The target is a DUF86 domain-containing protein from bacteria, and the sequence shown may be only one domain of it.

Target, DUF86 domain-containing protein: MSEERILLDYLNDIFESITDIREFISGISREDFFRDKKTIKAVVKSLEVIGEAAGKIPHDVREIYSEIPWQDTIAMRNRLTHEYFGVDLDIIWQTIEEDLPPLEKTVKRMIEEKA

The binder is a nanobody, a single antibody domain that reaches its target mostly through three loops, CDR1, CDR2 and CDR3. Residue numbers simply count along each chain as shown, so they won't match standard antibody numbering.

Starting binder, nanobody: QVQLQESGGGLVQPGGSLRLSCTASESILKLYEVGWYRQISGKERELVARIIIRDGRTDYSDSVKGRFTITRDNTKNTVYLQMNSLKRGDTAVYYCNAARVGFLEVRDIWGQGTQVTVSS

Here is the predicted structure of the unmutated complex.
């Protein structure tokens, strides 16, 4: 089905973006990250992709996989693109360490169940 | 869902001391900051003291500097407010507040408050 293929594309965008972030920060400390402007920009872009792709997941699918905090995930894009407020690097690092692993786990299961 | 439980409030004479405790239902190492706010009757809730969990940095309002000390015990998931040299103007409901970060959003979690009354 075209709709299921489109859904899988968005789920893969999320999963691949999380994997990219893990690779970008592989082997570096929080302190190293704060000093690495190139890596910060790559991480921020990947977080934006996650939020955007999450926003394209159909509402009925979101209701089935409610362990994902969909509204918070989707809102990440807006938080990153609003230069008026800025985003603290500590908050980005904590999001990477605490929020992305459980998101990755559920998204991987969603891909496996829809494939 | 983190829940906060305050304790240690009560009645004390001017010049006395109290220690407030705020215990979190989960590890405080997952929180961004923990702080104490107070609401003096007829006024807006105001910051008293806060601690940034990851680095231990503290901030105090000018009205309590030198008299109040915020500390933490990570193993008990507890933040303390030691209140010395208490004044009648410190009479208030004291609230524990924590800021939790999730998916770049900062969310406040509030305790139910504990009354501190300084009266002779």
């Amino acid at each position: 089905m075209s709709e299921e293929r489109i859904l899988l594309d968005y789920l893969n965008d999320i999963f691949e973006s999380i994997t990219d972030i893990r690779e970008f920060i592989s082997g570096i400390s929080r302190e190293d990250f704060f000093r690495d402007k190139k890596t910060i920009k790559a991480v921020v872009k990947s977080l934006e992709v996650i939020g955007e792709a999450a926003g394209k997941i159909p509402h009925d699918v979101r209701e089935i996989y409610s362990e994902i905090p969909w509204q918070d995930t989707i809102a990440m894009r807006n938080r990153l693109t609003h230069e008026y407020f800025g985003v603290d690097l500590d908050i980005i690092w904590q999001t990477i360490e605490e929020d992305l692993p459980p998101l990755e786990k559920t998204v991987k299961r969603m891909i496996e169940e829809k494939a | 869902q983190v829940q906060l439980q305050e304790s240690g409030g009560g009645l004390v004479q001017p010049g006395g001391s109290l220690r407030l405790s705020c215990t979190a239902s989960e590890s405080i190492l997952k929180l961004y900051e923990v702080g104490w706010y107070r609401q003096i009757s007829g006024k807006e809730r105001e910051l008293v003291a806060r601690i940034i969990i990851r680095d231990g940095r503290t901030d105090y309002s000018d009205s309590v500097k030198g008299r109040f000390t915020i500390t933490r015990d990570n193993t008990k998931n507890t933040v303390y407010l030691q209140m010395n040299s208490l004044k009648r103007g410190d009479t208030a409901v004291y609230y524990c507040n924590a800021a939790r970060v999730g998916f770049l959003e900062v969310r406040d979690i509030w305790g139910q408050g504990t009354q501190v009354t300084v009266s002779s």

Every structure and every verdict on binding here comes from computation; none has been measured in a laboratory.

The site is mostly helical. One helix of the target offers Asp72, Thr73, Met76, Arg79 and Leu80, and another stretch offers Asp90, Ile91, Ile92, Gln94, Thr95, Glu97, Glu98, Asp99 and Leu103. Greasy side chains sit among many acidic ones. In the starting model, CDR3 does most of the work: the binder's Phe103 rests against Pro69, Asp72, Thr73, Met76, Asp99 and Leu103, while its Leu104 lies among Met76, Leu80, Ile91, Ile92 and Thr95. Arg107 forms a salt bridge with Asp72, and in CDR2 Arg54 forms one with Glu97.

The first mutant carries F103R, in CDR3. Phe103 has the broad contacts just described, plus a hydrogen bond from its backbone to the target's Asp99. Carrying F103R, the complex with the target is predicted to be less stable than the working design. The model settles on no trustworthy placement for Arg103, so its contacts can't be read. A likely reason is that a charged, flexible chain is a poor substitute for an aromatic ring against Met76 and Leu103. The working design keeps Phe103.

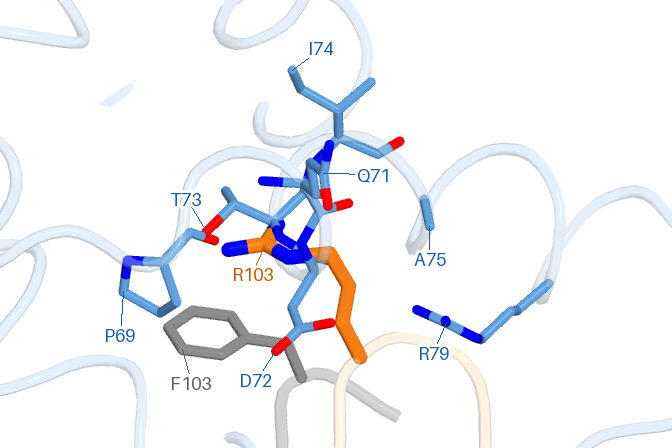
F103R laid onto the earlier design's pose, with the old side chain in gray, the new one in orange and target residues including Pro69, Asp72, Thr73 and Arg79 in blue. These views use one predicted model apiece and draw its polar contacts as dashes; the text goes by what most predictions agree on, which may be fewer bonds.

The next mutant carries I52K, in CDR2. Ile52 has no steady contact with the target. When I52K is modeled, the complex with the target is predicted to be strongly stabilized. Lys52 comes only lightly against the target's Asp90, while elsewhere Tyr32 now lies against Ile91 and Arg54 gains a salt bridge with Glu98. Placing a positive charge near acidic residues probably helps, though so light a contact doesn't fully explain so large a gain. I52K joins the working design.

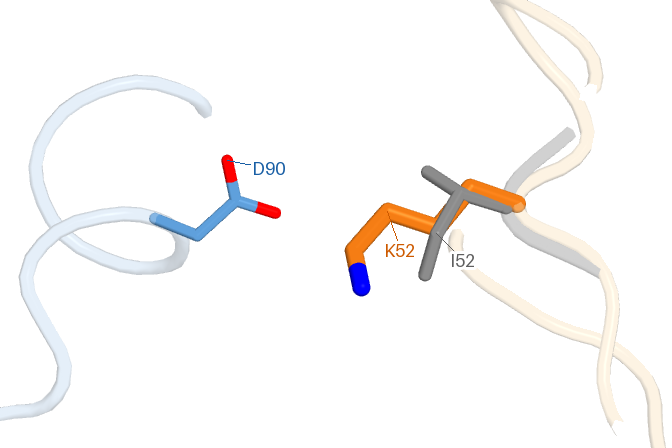
I52K, with the old binder laid onto the new pose, near the target's Asp90.

F103R now returns on this new background. Phe103 keeps its earlier contacts, and its backbone hydrogen-bonds to both Arg79 and Asp99 of the target. This binder carrying F103R is predicted to underperform the working design in binding the target, and by a wide margin. Again, Arg103 has no placement worth trusting. The same inference holds: arginine can't replace the aromatic surface that phenylalanine offers here. Phe103 stays.

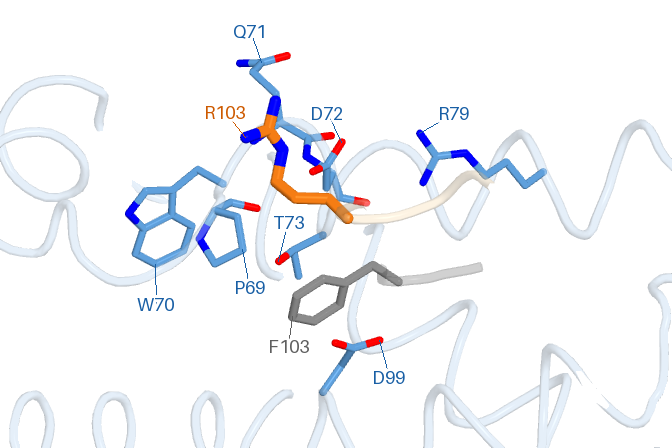
F103R laid onto the earlier design's pose, beside Pro69, Asp72, Arg79 and Asp99 of the target.

One position earlier in CDR3, the next mutant carries G102V. Gly102 has no side chain and only grazes the target's Arg79 and Asp99. Under G102V, predicted affinity for the target goes up. Val102 now rests against Asp72. The likely gain is simply having a side chain that can fill space where glycine offers almost nothing. G102V is carried forward.

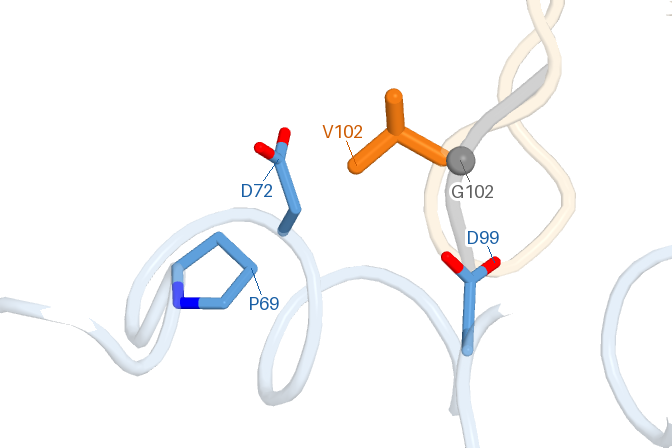
G102V, near Pro69, Asp72 and Asp99 of the target.

Then comes L104W. Leu104 sits among the target's Met76, Leu80, Ile91, Ile92 and Thr95, and its backbone hydrogen-bonds to Thr95. So here's the deal with the L104W variant: it is predicted to bind the target much worse. The model gives no reliable position for Trp104. Tryptophan is hydrophobic enough, so its large double ring may be what doesn't fit, but without a dependable pose that is only a guess. Leu104 stays.

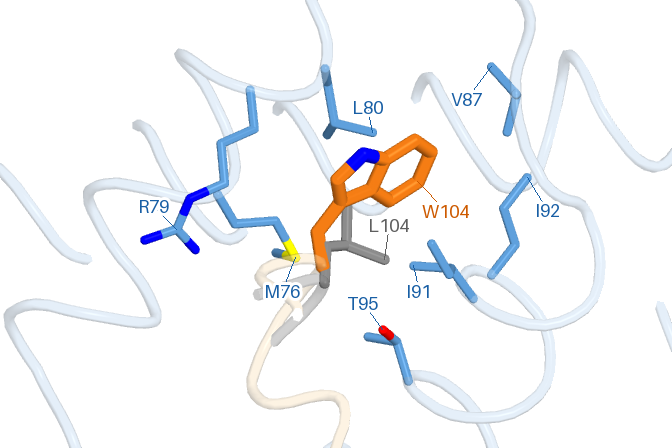
L104W, near Met76, Leu80, Ile91, Ile92 and Thr95 of the target.

The next mutant makes a different edit at the same position, L104Q, replacing the same leucine and its same contacts. Carrying L104Q, the complex with the target is predicted to be far less stable than the working design. Gln104 still touches Met76, Leu80, Ile91 and Ile92, and its side chain hydrogen-bonds to Thr95, but the backbone bond to Thr95 is gone. Lys52 now lies against Asp90, while Val106 lets go of Ile91. Glutamine is close to leucine in size, so the likely cost is putting a polar group among greasy neighbors. The working design is unchanged.

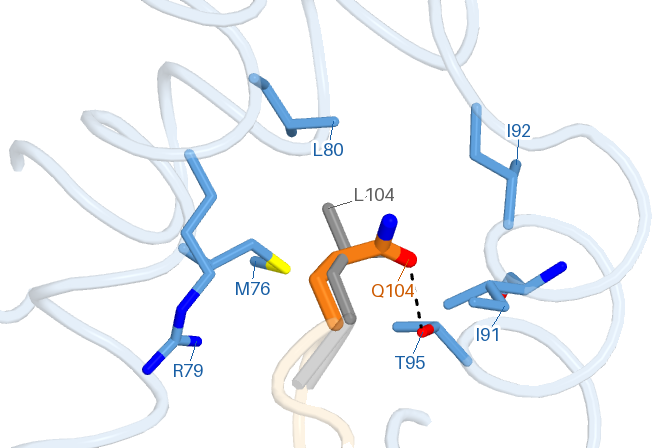
L104Q, near Met76, Leu80, Ile91, Ile92 and Thr95 of the target.

Attention moves to CDR1 with Y32F, an edit that removes one hydroxyl group. Tyr32 rests against the target's Asp90, Ile91 and Gln94. When Y32F is modeled, the complex with the target is predicted to be stabilized. Phe32 touches the same three residues, and Lys52 now lies against Asp90. The hydroxyl has no recorded hydrogen bond to the target, so losing it may cost nothing and leave a ring better suited to Ile91. Y32F joins the working design.

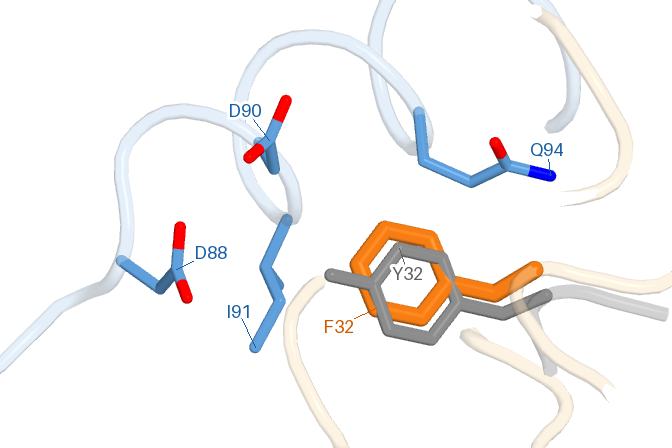
Y32F, near Asp88, Asp90, Ile91 and Gln94 of the target.

The next mutant carries R100K, near the start of CDR3. Arg100 has no steady contact with the target. This binder carrying R100K is predicted to match the working design in binding the target. Lys100 makes no steady contact either, and it keeps the positive charge, so there is little here to change the result. Arg100 remains.

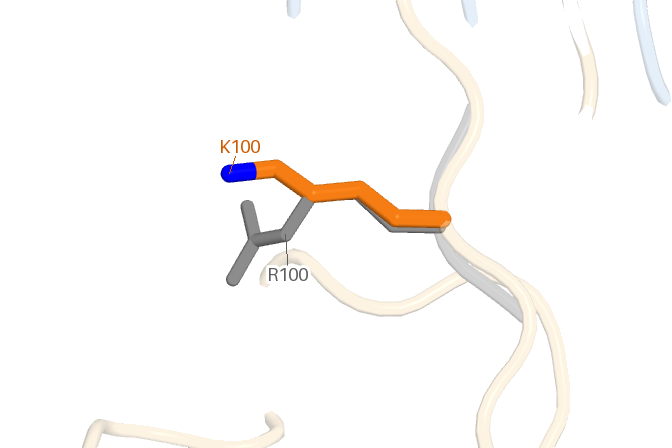
R100K, with no target residue close enough to be drawn.

Back at position 102, the edit is V102Q. Val102, introduced earlier, rests against the target's Asp72. Under V102Q, predicted affinity for the target holds steady. Gln102 leaves Asp72 and rests against Pro69 instead. One contact seems to stand in for the other, which suggests that this spot accepts either a greasy or a polar side chain. The working design keeps Val102.

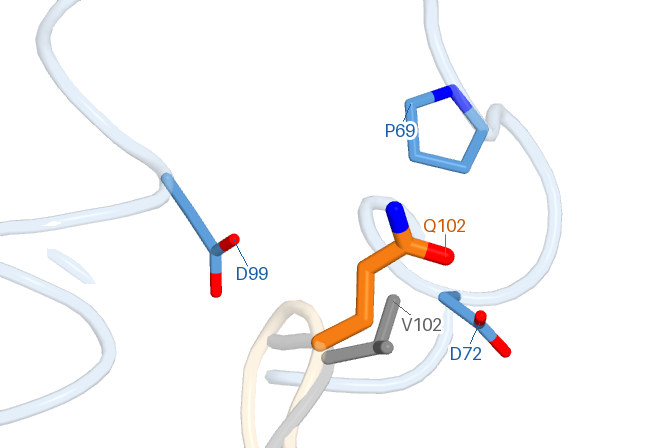
V102Q, near Pro69, Asp72 and Asp99 of the target.

In CDR1, the next mutant carries L31R. Leu31 only brushes the target's Gln94. So here's the deal with the L31R variant: it is predicted to bind the target much worse. Arg31 does reach Glu98 and rests against it, but the neighboring Phe32 loses its contacts with Asp90, Ile91 and Gln94. The new contact between opposite charges probably doesn't repay the loss of that aromatic one. Leu31 stays.

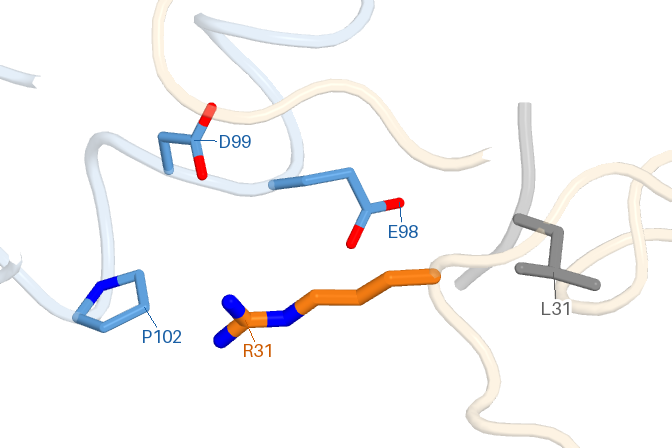
L31R, near Glu98, Asp99 and Pro102 of the target.

F103L offers a milder test of position 103, since leucine is greasy but lacks a ring. Phe103 still covers Pro69, Asp72, Thr73, Met76, Asp99 and Leu103 of the target, with its backbone bonded to Asp99. Carrying F103L, the complex with the target is predicted to be less stable than the working design. Leu103 of the binder keeps most of these contacts, losing only the one with the target's own Leu103, and its backbone adds a bond to Arg79. The smaller, ringless side chain probably fills the space less well. Phe103 stays.

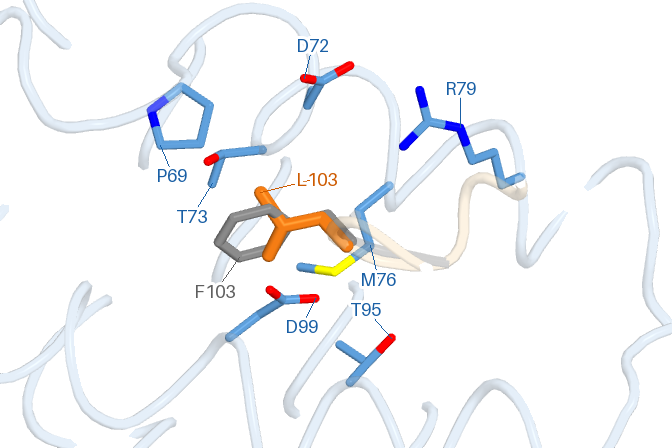
F103L, near Pro69, Asp72, Met76, Arg79 and Asp99 of the target.

The next mutant carries F32W, which enlarges the CDR1 ring. Phe32 rests against the target's Asp90, Ile91 and Gln94. When F32W is modeled, the complex with the target is predicted to be destabilized. Trp32 touches the same three residues, and the backbone of Phe103 gains a bond to Arg79. In CDR2, however, Lys52 comes away from Asp90 and Arg54 from Glu97. The extra bulk may be disturbing those neighbors. Phe32 stays.

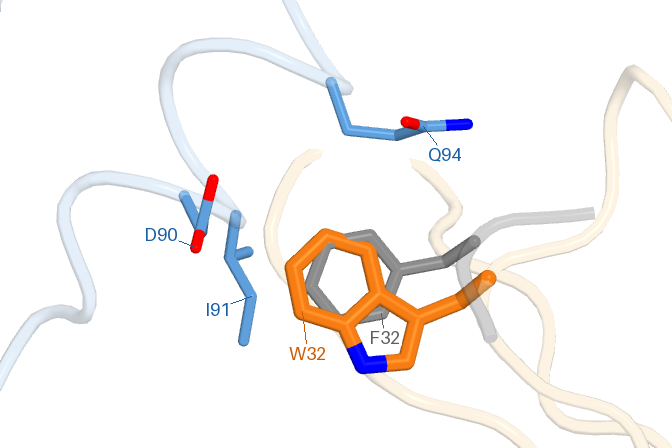
F32W, near Asp90, Ile91 and Gln94 of the target.

L29Q tests the outer part of CDR1, where Leu29 makes only passing contact with the target's Glu98. This binder carrying L29Q is predicted to match the working design in binding the target. Gln29 touches Glu98 just as lightly, and the backbone of Phe103 gains a bond to Arg79 without a visible benefit. A side chain this marginal probably has little influence. Leu29 stays.

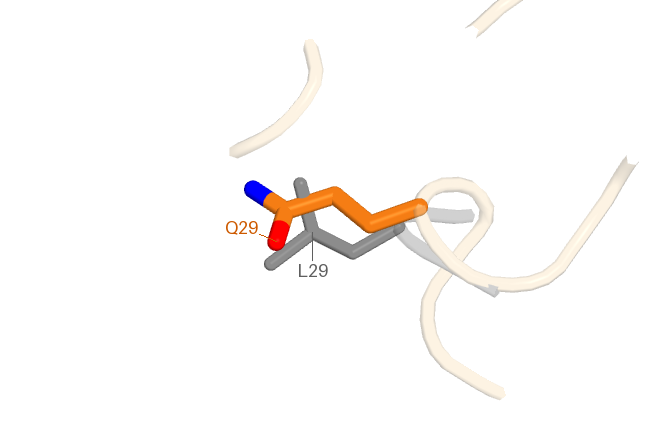
L29Q, with no target residue close enough to be drawn.

L104R puts a positive charge where Leu104 meets Met76, Leu80, Ile91, Ile92 and Thr95 of the target. Under L104R, predicted affinity for the target goes down sharply. Arg104 has no position the model can vouch for. Burying a charge among greasy residues is the likely problem. Leu104 stays.

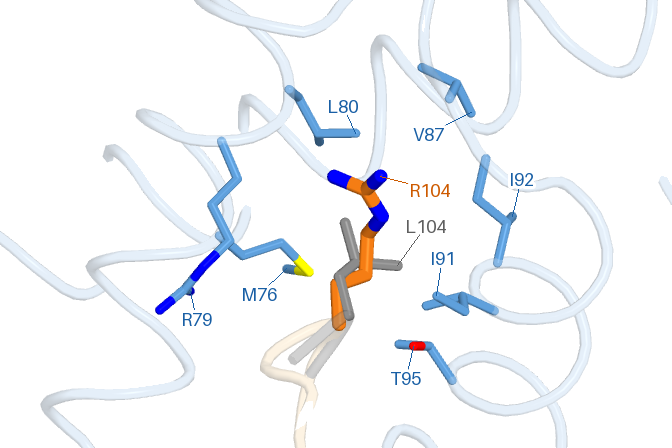
L104R, near Met76, Leu80, Ile91, Ile92 and Thr95 of the target.

In CDR2, the next mutant carries D55K, which reverses a charge. Asp55 forms a salt bridge with the target's Arg30. So here's the deal with the D55K variant: it is predicted to bind the target worse. Lys55 lies against Arg30, positive beside positive, while Lys52 trades its packing against Asp90 for a salt bridge. Repulsion at Arg30 probably outweighs whatever that trade brings. Asp55 stays.

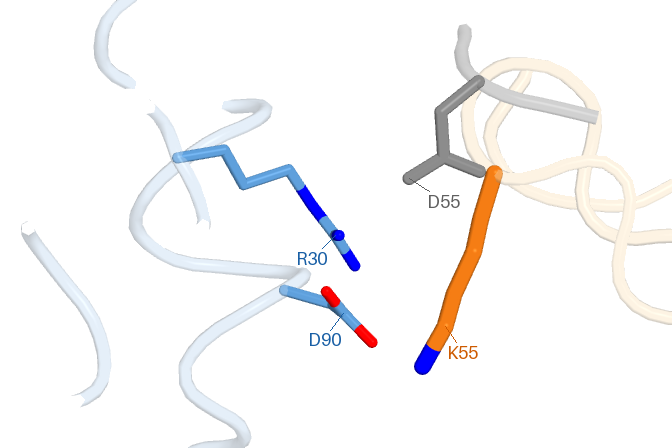
D55K, near Arg30 and Asp90 of the target.

R54S shortens a neighboring side chain and removes its charge. Arg54 rests against the target's Glu97 and forms a salt bridge with Glu98. Carrying R54S, the complex with the target is predicted to be less stable than the working design. Ser54 merely grazes Arg30. Lys52 gains a salt bridge with Asp90 and the backbone of Phe103 a bond to Arg79, yet neither seems to make up for the lost pairing with the glutamates. Arg54 stays.

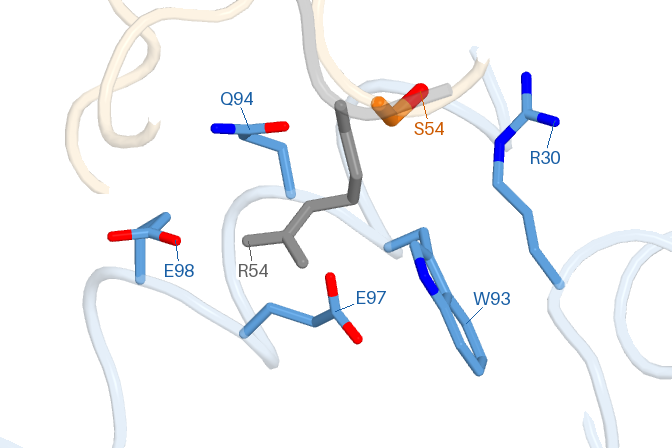
R54S, near Arg30, Gln94, Glu97 and Glu98 of the target.

The next mutant carries V106W, late in CDR3. Val106 rests against the target's Ile91. When V106W is modeled, the complex with the target is predicted to be strongly destabilized. Trp106 still touches Ile91, and Lys52 forms a salt bridge with Asp90 in place of its packing there. But Arg54 comes away from Glu97, and Val101 from Gln94. So large a side chain may be crowding the loops around it. Val106 stays.

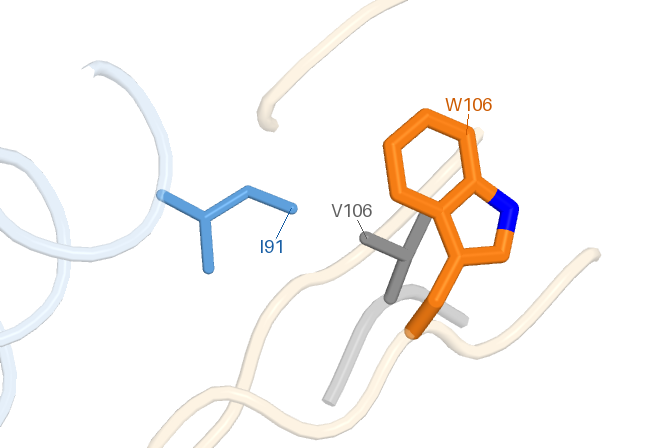
V106W, near Ile91 of the target.

Position 104 is tested again with L104Y. Leu104 has its familiar contacts with Met76, Leu80, Ile91, Ile92 and Thr95 of the target, and its backbone bond to Thr95. This binder carrying L104Y is predicted to match the working design in binding the target. Tyr104 keeps Leu80, Ile91, Ile92 and the backbone bond to Thr95, and reaches Arg79 and Glu83. Its side chain also hydrogen-bonds to Glu83 and to the backbone of Asp88. Those partners probably offset the cost of bringing a polar group into a greasy area. Leu104 remains in the working design.

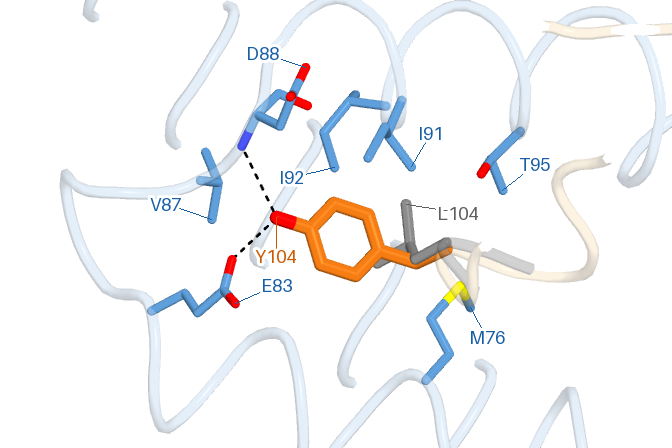
L104Y, near Met76, Glu83, Asp88, Ile91 and Thr95 of the target.

The best design overall is therefore the starting nanobody with I52K, G102V and Y32F. It is predicted to bind far better than the start, though confidence in its modeled interface is only moderate.

Final binder, nanobody: QVQLQESGGGLVQPGGSLRLSCTASESILKLFEVGWYRQISGKERELVARIKIRDGRTDYSDSVKGRFTITRDNTKNTVYLQMNSLKRGDTAVYYCNAARVVFLEVRDIWGQGTQVTVSS

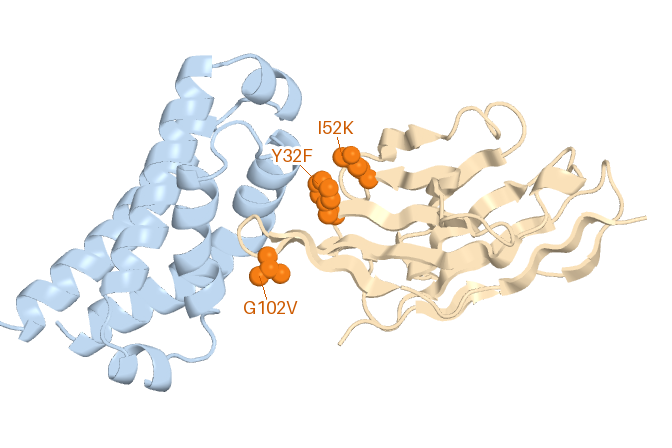
The whole final complex, with the target in pale blue, the binder in pale orange and the side chains that differ from the start as orange spheres.

What does this target want from a binder? The predictions favor a greasy CDR3 core flanked by well-placed charges. Position 103 calls for phenylalanine: leucine keeps most of the contacts but is still predicted to be weaker, and arginine fails on both backgrounds. Position 104 suits leucine, or tyrosine, whose hydroxyl finds partners. Glutamine, arginine and tryptophan are all predicted to be much worse there, so neither greasiness nor size alone settles the matter. Position 106 favors a small greasy residue such as valine over tryptophan. Position 102 gains from having a side chain, and valine and glutamine serve about equally well.

In CDR1, position 32 favors phenylalanine, with tyrosine weaker and tryptophan also weaker than phenylalanine. Its neighbor at 31 is best left as leucine, because arginine there comes with the loss of Phe32's contacts.

In CDR2, charges should answer their opposites on the target. Lysine at 52 suits the area around Asp90, arginine at 54 suits Glu97 and Glu98, and aspartate at 55 suits Arg30. Positive charge isn't welcome everywhere on this acidic surface, though: it is predicted to hurt at 31, 55, 103 and 104. Positions 29 and 100 matter little in the single edits tried. Arg57 and Arg107, modeled in salt bridges with Asp90 and Asp72, look useful, but no edit tests them. The predictions favor protecting the greasy core first, then adding charge only where an opposite charge is waiting and the neighboring contacts survive.